The surface covered by this antibody Fv combined helices and loops of its target, a YARHG domain-containing protein from Leptotrichia. The light chain (LC) lay against a patch built around a leucine and a tryptophan, and the heavy chain (HC) against a tyrosine-bearing loop and its charged neighbours. All structures and outcomes described here were computed, and none was measured in an assay.

Target sequence: MNENSSSTTVNGSNDFNSNLDLNDLHKLINEVNSGDDSSLSNYIKADLRILRNMVFAEKGFRIQKAGLKEYFEQKSWYNPYIDNQNDISLNIKEKRFLKAVQKYEEN

Starting design: VH: QVQLVQSGGGVVQPGRSLKLSCLASGYTFTKYSMNWVKQRPGRGLEWIGRIKPETGKIHYNQDFKDRFTISRDKSKNTLYLQMNSLRPEDTAVYYCARTYPHAPYDWGQGTLVTVSS VL: DIQMTQSPSTLSASVGDRVTITCKASENVYKFLSWYQQKPGKAPKLLIYGASTLQTGVPSRFSGSGSGTDFTLTISSLQPDDFATYYCGQLYGKPVTFGQGTKVEVK

Predicted complex (target, then binder):
Amino acid sequence: MNENSSSTTVNGSNDFNSNLDLNDLHKLINEVNSGDDSSLSNYIKADLRILRNMVFAEKGFRIQKAGLKEYFEQKSWYNPYIDNQNDISLNIKEKRFLKAVQKYEEN
Amino acid sequence: QVQLVQSGGGVVQPGRSLKLSCLASGYTFTKYSMNWVKQRPGRGLEWIGRIKPETGKIHYNQDFKDRFTISRDKSKNTLYLQMNSLRPEDTAVYYCARTYPHAPYDWGQGTLVTVSS
Amino acid sequence: DIQMTQSPSTLSASVGDRVTITCKASENVYKFLSWYQQKPGKAPKLLIYGASTLQTGVPSRFSGSGSGTDFTLTISSLQPDDFATYYCGQLYGKPVTFGQGTKVEVK
Repeated sequence: MNENSSSTTVNGSNDFNSNLDLNDLHKLINEVNSGDDSSLSNYIKADLRILRNMVFAEKGFRIQKAGLKEYFEQKSWYNPYIDNQNDISLNIKEKRFLKAVQKYEEN
Repeated sequence: QVQLVQSGGGVVQPGRSLKLSCLASGYTFTKYSMNWVKQRPGRGLEWIGRIKPETGKIHYNQDFKDRFTISRDKSKNTLYLQMNSLRPEDTAVYYCARTYPHAPYDWGQGTLVTVSS
Repeated sequence: DIQMTQSPSTLSASVGDRVTITCKASENVYKFLSWYQQKPGKAPKLLIYGASTLQTGVPSRFSGSGSGTDFTLTISSLQPDDFATYYCGQLYGKPVTFGQGTKVEVK
């Protein structure tokens, strides 16, 4: 089996990272906005879903979906206070990132 | 209107215990993280820990975890701080504070704890 | 622990002055930075959260800026009610930590 999917994460294994955090998110946002979204292909759909929701969680949005709620509640920085997603304002870098993630999630 | 009303302080001898209370009103208690913060006279602010009232999960400052326990009673909208084996350096005002929409913290009025022999 | 260092420790100012207080984090705290005002015998009062968002009811002469490690609180025209001690606090890391405070006093 080809174990080398070229993941740059060091969360203990291979190409998939079940312990994603803000450093991972911001690194990927920067890569996508520099014109290179190819590293997103190294993430499974579940991890891409975490990354997409982390954009909102960082902004204080209350994540209610089972599994994701528990994931973000373990993060010391996650103290949600916004219940309506329409109250979240996304900048252009975040919008570009979300579009790129959607492309790889739909694969 | 959000209110955090604190009680349970006082003067105690070293080695004794106290339980501080923080009664919350004016919002849905379980929706927001609650904090305890210590302020010694003439000193800055020290975070003790935070509880998520829905689940009861707690994040502690390791400096306090051995002797202090955070808890809550969802049915009474009340946050607690159990303080054990008290020492003179625990003499401080203790605040409860809510992490909250539009503003991370609403604060209680503070509870003075004095530990003296 | 993430250390928060405020400057200056004490500031003498007159009504009408522009006052600037800085806060430096020892590690990246993204925008998880708040500013508090405290008067003697009172609980801290939140002025600014998310580095730059003004809390409801706080006068517009207060503003915050910065992200990452370097943050600034500005009072554009100091008023008599603004003589107080100011704290920054980071809510990214565990434990939550605060700056040592800046006392703004009458010149």

Numbering is sequential along each chain, and residues without an HC or LC label belong to the target. At the start, the rings of LC Y30, LC F32 and LC Y92 gathered around L22, the latter two also meeting W77. HC Y32 and HC P101 rested against Y81, HC S33 and HC R50 hydrogen-bonded to N79 and the S76 backbone respectively, and salt bridges joined HC K31 to D83 and HC E54 to K69. Each variant was made from the best design so far.

## Variant 1: LC Y92->K

In CDR-L3, LC Y92 lay against L22 and W77 and made a backbone hydrogen bond to S76. Once lysine was introduced, the predicted interaction weakened sharply. No reliable binding arrangement emerged, probably because a flexible, charged chain replaced a ring covering hydrophobic surface.

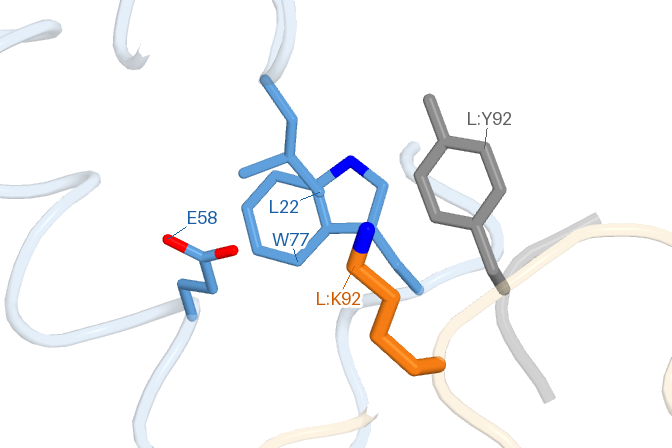
LC Y92->K is shown with the old side chain gray, the new one orange, and target L22, E58 and W77 blue. These views use one predicted model apiece and draw its polar contacts as dashes; the text goes by what most predictions agree on, which may be fewer bonds.

## Variant 2: HC T28->D/LC L33->F/LC P95->V

None of the three original residues touched the target steadily. The swaps were predicted to benefit binding and were carried forward. The new residues also lacked steady contacts, but LC G93 gained a backbone hydrogen bond to S76. An indirect adjustment of the loops was plausible, though no single swap could be credited.

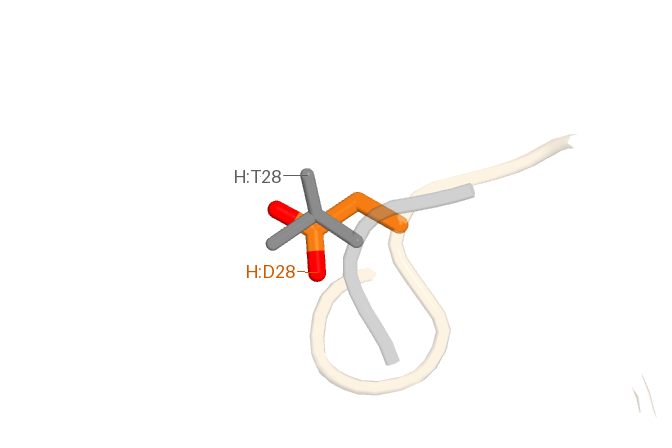
HC T28->D is shown, with no target residue close enough to draw.

## Variant 3: LC F32->W

LC F32, in CDR-L1, nestled against L22, E58 and W77. With tryptophan there, the binder was expected to grip the target far worse. The complex could not be modelled with confidence, suggesting that the larger ring suited this site poorly.

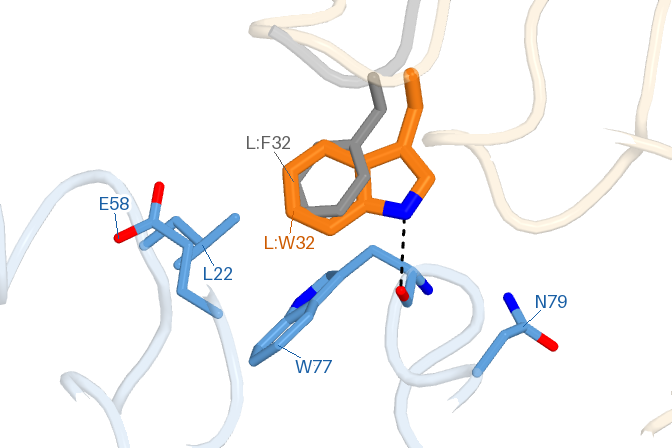
LC F32->W is shown beside target L22, E58, W77 and N79.

## Variant 4: LC T53->N/LC L91->M/LC K94->R

LC T53, in CDR-L2, had no steady contact. In CDR-L3, LC L91 grazed S76 and W77, and LC K94 grazed S76. The combination was predicted to improve on the best design so far and was kept. LC M91 additionally brushed N79, while the other two positions gained no contacts. So small a difference did not explain the improvement.

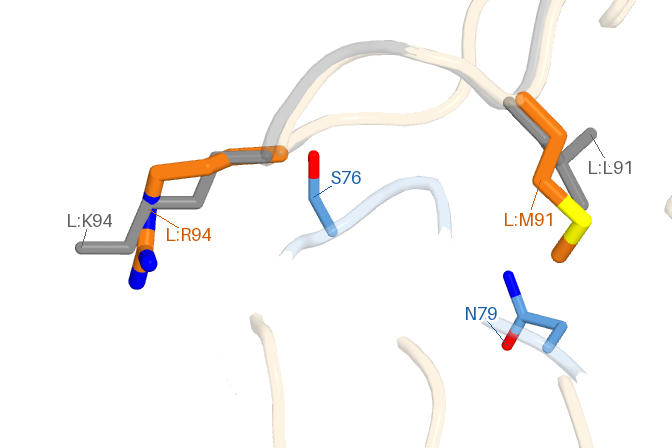
LC L91->M/LC K94->R is shown near target S76 and N79.

## Variant 5: HC Y32->W/LC M91->L/LC G93->S

HC Y32, in CDR-H1, rested on Y81, LC M91 lightly touched S76, W77 and N79, and LC G93 now only brushed S76. Once these swaps were introduced, the modelled interaction weakened greatly. The binder found no dependable placement. Crowding at Y81 or loss of glycine's backbone freedom may have contributed.

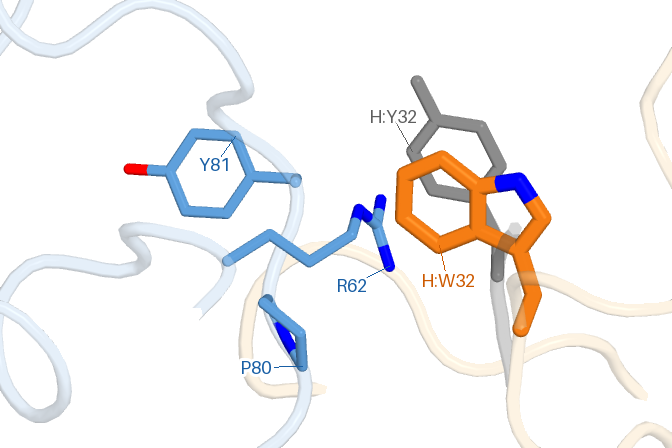
HC Y32->W is shown beside target R62, P80 and Y81.

## Variant 6: HC Y32->H/HC Y100->D/LC Y30->R

HC Y32 and the CDR-H3 residue HC Y100 both met Y81. LC Y30, in CDR-L1, covered L22 and H26 and hydrogen-bonded to the N23 backbone. The swaps were predicted to be highly detrimental to binding. HC D100 still met Y81, but HC H32 scarcely reached it. LC R30 bonded to N23 and retained H26 while losing L22. Reduced cover of Y81 and L22 probably outweighed added packing between HC K31 and D83.

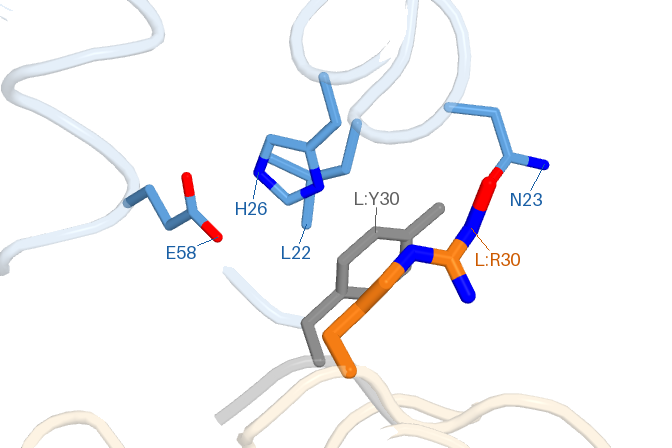
LC Y30->R is shown with target L22, N23, H26 and E58.

## Variant 7: HC Y32->G/HC K52->L/LC Y30->R

HC K52, in CDR-H2, hydrogen-bonded to the backbones of E73 and Y78, while HC Y32 met Y81 and LC Y30 met L22, N23 and H26. With these swaps, the computed grip was far worse. HC L52 merely rested against E73, HC G32 made a backbone bond to P80, and LC R30 engaged only N23. Nearby contacts rearranged, with HC K31 losing R62 and HC E54 losing its bridge to K69. The new contacts apparently could not replace the lost rings and polar bonds.

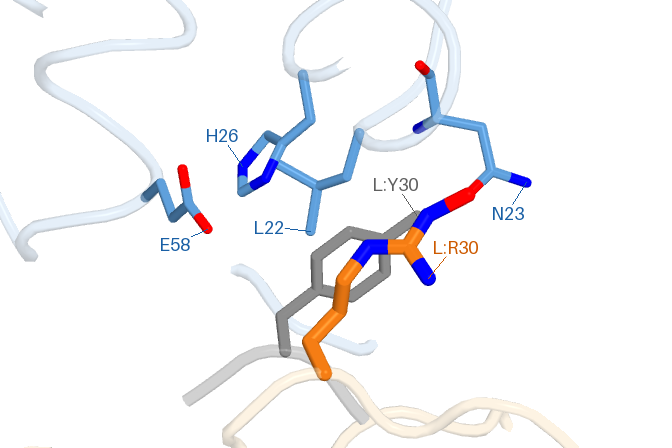
LC Y30->R is shown near target L22, N23, H26 and E58.

## Variant 8: HC K52->Y/HC P101->L/HC H102->Y

HC K52 bonded to the E73 and Y78 backbones. In CDR-H3, HC P101 and HC H102 lay against Y81, the histidine also bonding to the E58 backbone. Once all three were replaced, the predicted interaction weakened severely. No convincing complex formed, perhaps because bulkier residues crowded the loop and disrupted these hydrogen bonds.

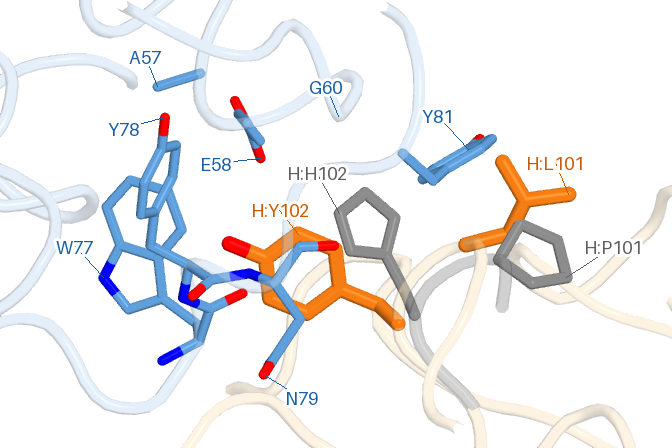
HC P101->L/HC H102->Y is laid onto the earlier design's pose near target E58, W77, N79 and Y81.

## Variant 9: LC Y30->M/LC F32->N/LC Y92->H

The three original rings all touched L22 and between them covered H26, E58 and W77. Replacing them was expected to harm binding greatly. The binder's position became uncertain, consistent with dismantling a hydrophobic cluster, although the individual effects could not be separated.

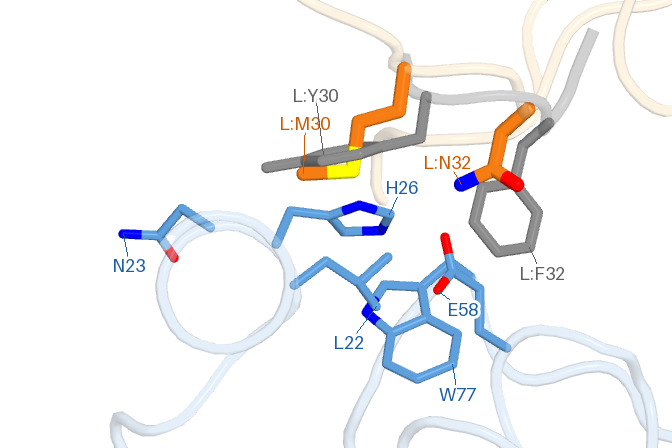
LC Y30->M/LC F32->N is laid onto the earlier design's pose near target L22, H26, E58 and W77.

## Variant 10: LC F32->I

LC F32 contacted L22, E58 and W77. With isoleucine in its place, the binder was predicted to grip far worse. No trustworthy arrangement was obtained. Hydrophobicity alone seemed insufficient, as a branched side chain cannot reproduce a flat aromatic face.

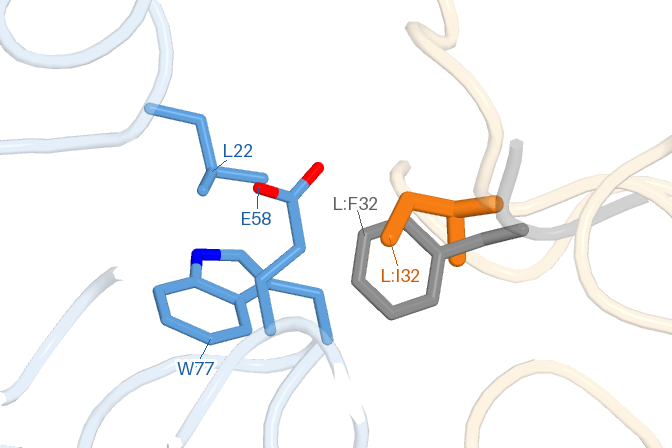
LC F32->I is shown beside target L22, E58 and W77.

## Variant 11: HC K31->D/HC P101->Y/LC Y92->R

HC K31, in CDR-H1, bridged to D83 and met R62 through packing and a backbone hydrogen bond. HC P101 touched Y81, and LC Y92 engaged L22, S76 and W77. Once the swaps were made, the computed interaction weakened sharply, leaving no reliable pose. Repulsion from D83, bulk beside Y81 and loss of the LC ring were all possible causes.

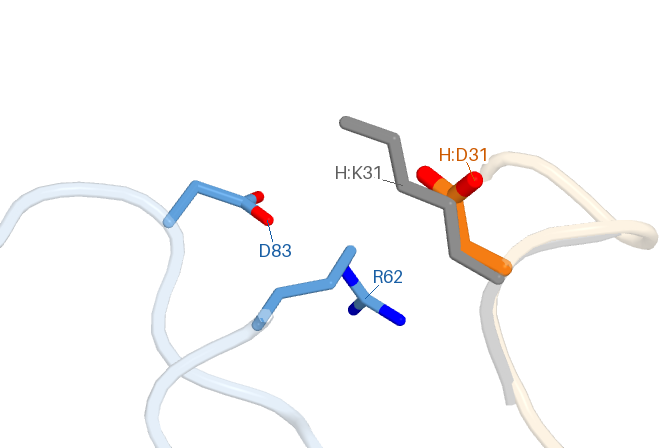
HC K31->D is laid onto the earlier design's pose beside target R62 and D83.

## Variant 12: HC K52->R/HC Y100->F/LC F32->W

HC K52 bonded to E73 and Y78, HC Y100 met Y81, and LC F32 met L22, E58 and W77. The combination was predicted to be strongly detrimental. Yet HC R52 added a salt bridge to E73 and a bond to the K75 backbone, HC F100 retained Y81, and LC W32 kept its neighbours and bonded to the W77 backbone. Elsewhere, HC H102 lost Y81, and LC K31 approached the like-charged K59. The tryptophan, unfavourable alone in variant 3, was a likely contributor.

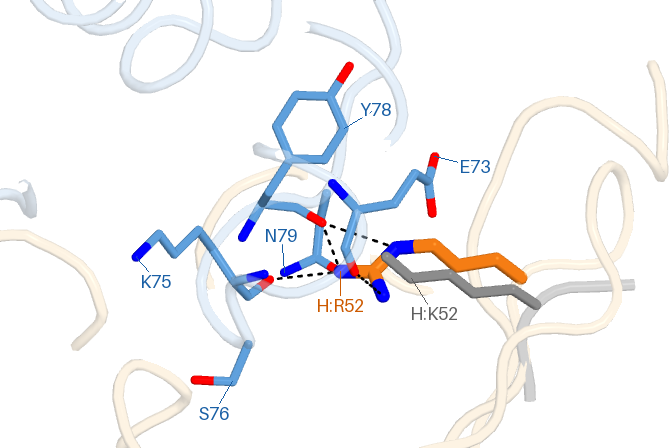
HC K52->R is shown with target E73, K75, S76, Y78 and N79.

## Variant 13: HC S33->T/HC H102->I/LC Y92->H

HC S33 bonded to N79, HC H102 engaged E58 and Y81, and LC Y92 covered L22 and W77. With these swaps, the modelled grip was much poorer. HC T33 preserved its bond, but HC I102 only skimmed N79 and Y81, and LC H92 kept just the backbone bond to S76. Lost packing at both patches, together with the missing E58 bond, probably accounted for the decline.

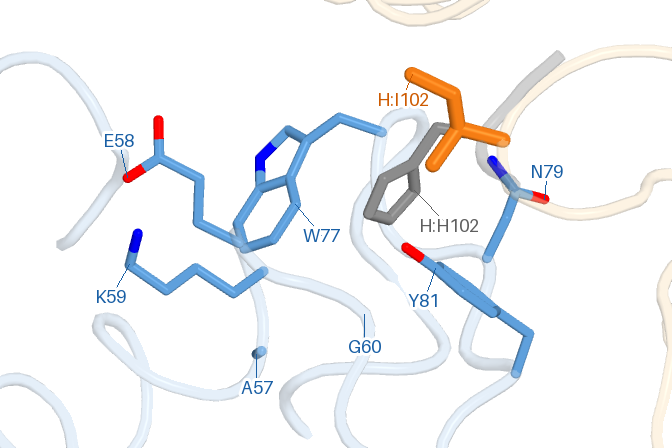
HC H102->I is shown near target E58, W77, N79 and Y81.

## Variant 14: HC P101->G

HC P101 rested against Y81. Once glycine was introduced, the predicted interaction strengthened greatly, and the swap was carried forward. HC G101 hardly reached Y81, and HC K52 lost its bond to Y78, so the contacts did not explain the gain. Removing proline's backbone constraint may have let CDR-H3 settle with less strain.

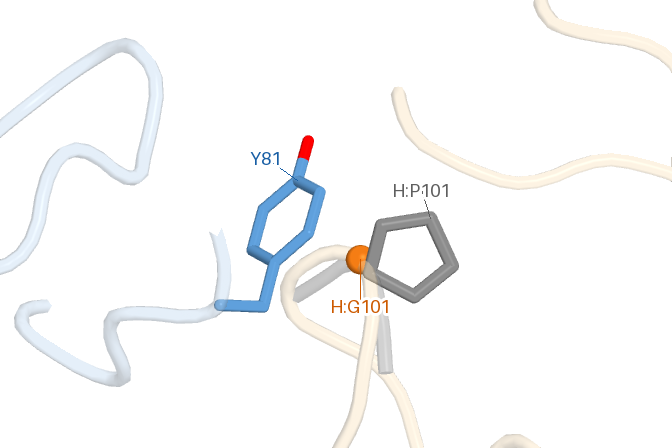
HC P101->G is shown beside target Y81.

## Variant 15: HC T99->S

HC T99, in CDR-H3, lay against N79. Serine was expected to be very detrimental relative to the best design so far. It still contacted N79, but HC H102 lost its packing against Y81. Threonine's extra methyl group may therefore have helped hold the loop in shape.

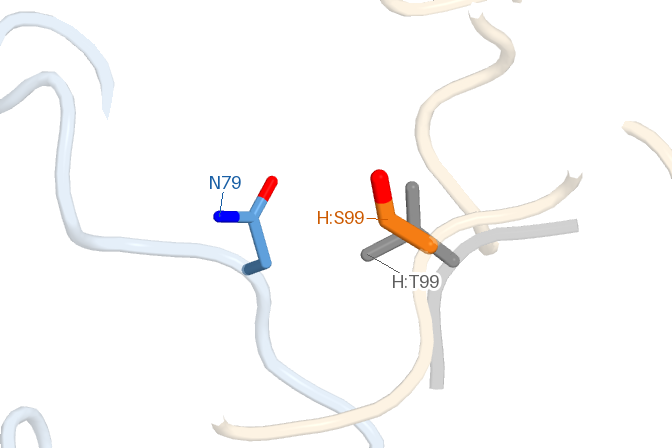
HC T99->S is shown beside target N79.

## Variant 16: LC G93->R

LC G93 made only glancing contact with S76. With arginine there, the binder was predicted to grip worse. LC R93 likewise just brushed S76, while HC H102 gained bonds to the W77 and N79 backbones and packing against N79. These gains left the decline unexplained, although CDR-L3 may have preferred glycine's flexibility.

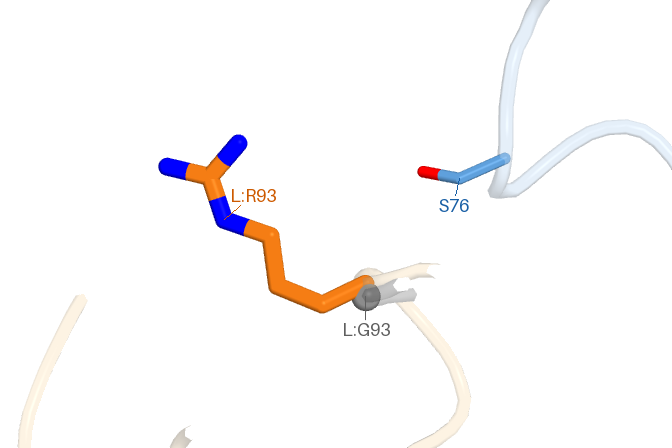
LC G93->R is shown beside target S76.

## Variant 17: LC Y30->N/LC Y92->L/LC G93->P

LC Y30 engaged L22, N23 and H26, LC Y92 engaged L22, S76 and W77, and LC G93 grazed S76. Once they were replaced, the computed interaction weakened drastically. The binder could not be placed reliably, plausibly because two rings were lost from L22 while proline constrained the loop.

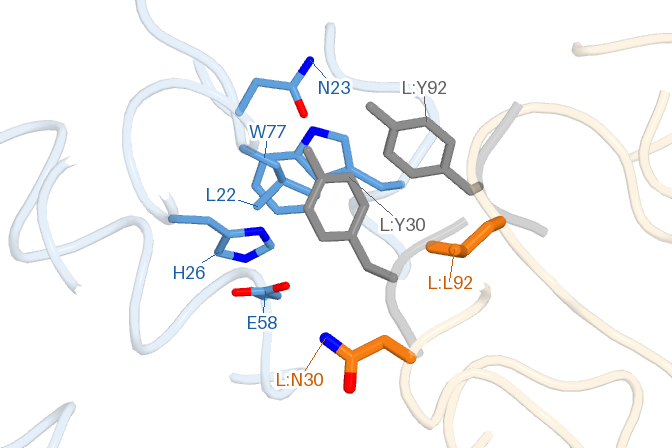
LC Y30->N/LC Y92->L is shown with target L22, N23, H26, E58 and W77.

## Variant 18: LC F32->V

LC F32 still lay against L22, E58 and W77. Valine was predicted to be detrimental to binding. It made only faint contact with W77, although HC H102 gained contacts with W77, Y78 and N79. Loss of the ring's packing was the likely cost, but why valine fared less badly than isoleucine remained unclear.

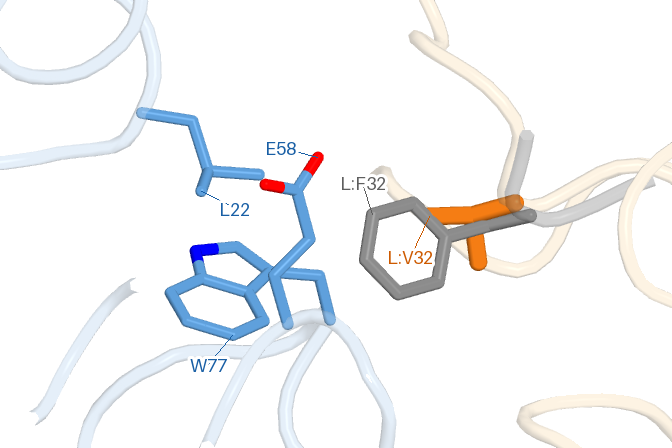
LC F32->V is shown beside target L22, E58 and W77.

## The resulting design and the target's preferences

Variant 14 was the best overall, with far better predicted binding than the start. It carried HC T28->D/HC P101->G and LC L33->F/LC T53->N/LC L91->M/LC K94->R/LC P95->V.

Final design: VH: QVQLVQSGGGVVQPGRSLKLSCLASGYDFTKYSMNWVKQRPGRGLEWIGRIKPETGKIHYNQDFKDRFTISRDKSKNTLYLQMNSLRPEDTAVYYCARTYGHAPYDWGQGTLVTVSS VL: DIQMTQSPSTLSASVGDRVTITCKASENVYKFFSWYQQKPGKAPKLLIYGASNLQTGVPSRFSGSGSGTDFTLTISSLQPDDFATYYCGQMYGRVVTFGQGTKVEVK

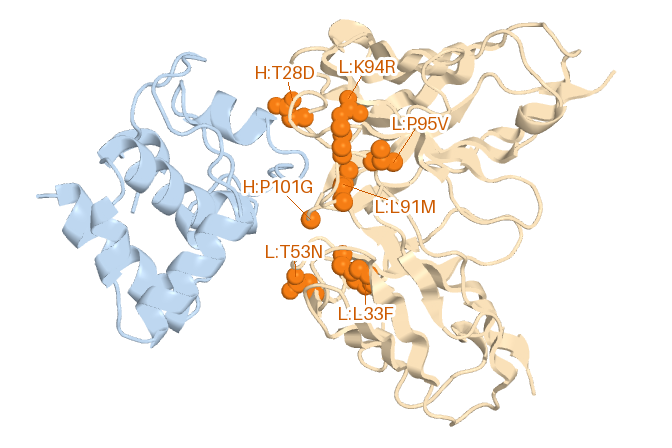
The whole final complex is shown with the target pale blue, the binder pale orange and the side chains that differ from the start as orange spheres.

The predictions favoured an aromatic cluster over L22 and W77, formed by LC Y30, LC F32 and LC Y92. The evidence was clearest for LC F32, which outperformed a larger ring and two branched side chains in single swaps. LC Y92 outperformed lysine directly, whereas LC Y30 was changed only in combinations.

On the heavy chain, the favoured design surrounded Y81 with the rings of HC Y32, HC Y100 and HC H102, the last also bonding to the E58 backbone. Basic side chains supplied polar anchors, with HC K31 paired to D83, HC R50 bonded to S76 and N79, and HC K52 bonded to the E73 backbone, though none of these positions was tested alone. Single swaps supported threonine at HC 99 against N79, and glycine over proline at HC 101 and over arginine at LC 93.

The predictions thus argued against resizing the LC rings, putting charge in their place or trimming HC T99, and extra hydrogen bonds did not guarantee improvement. They favoured keeping the aromatic contacts intact while adjusting the residues that supported and shaped the loops.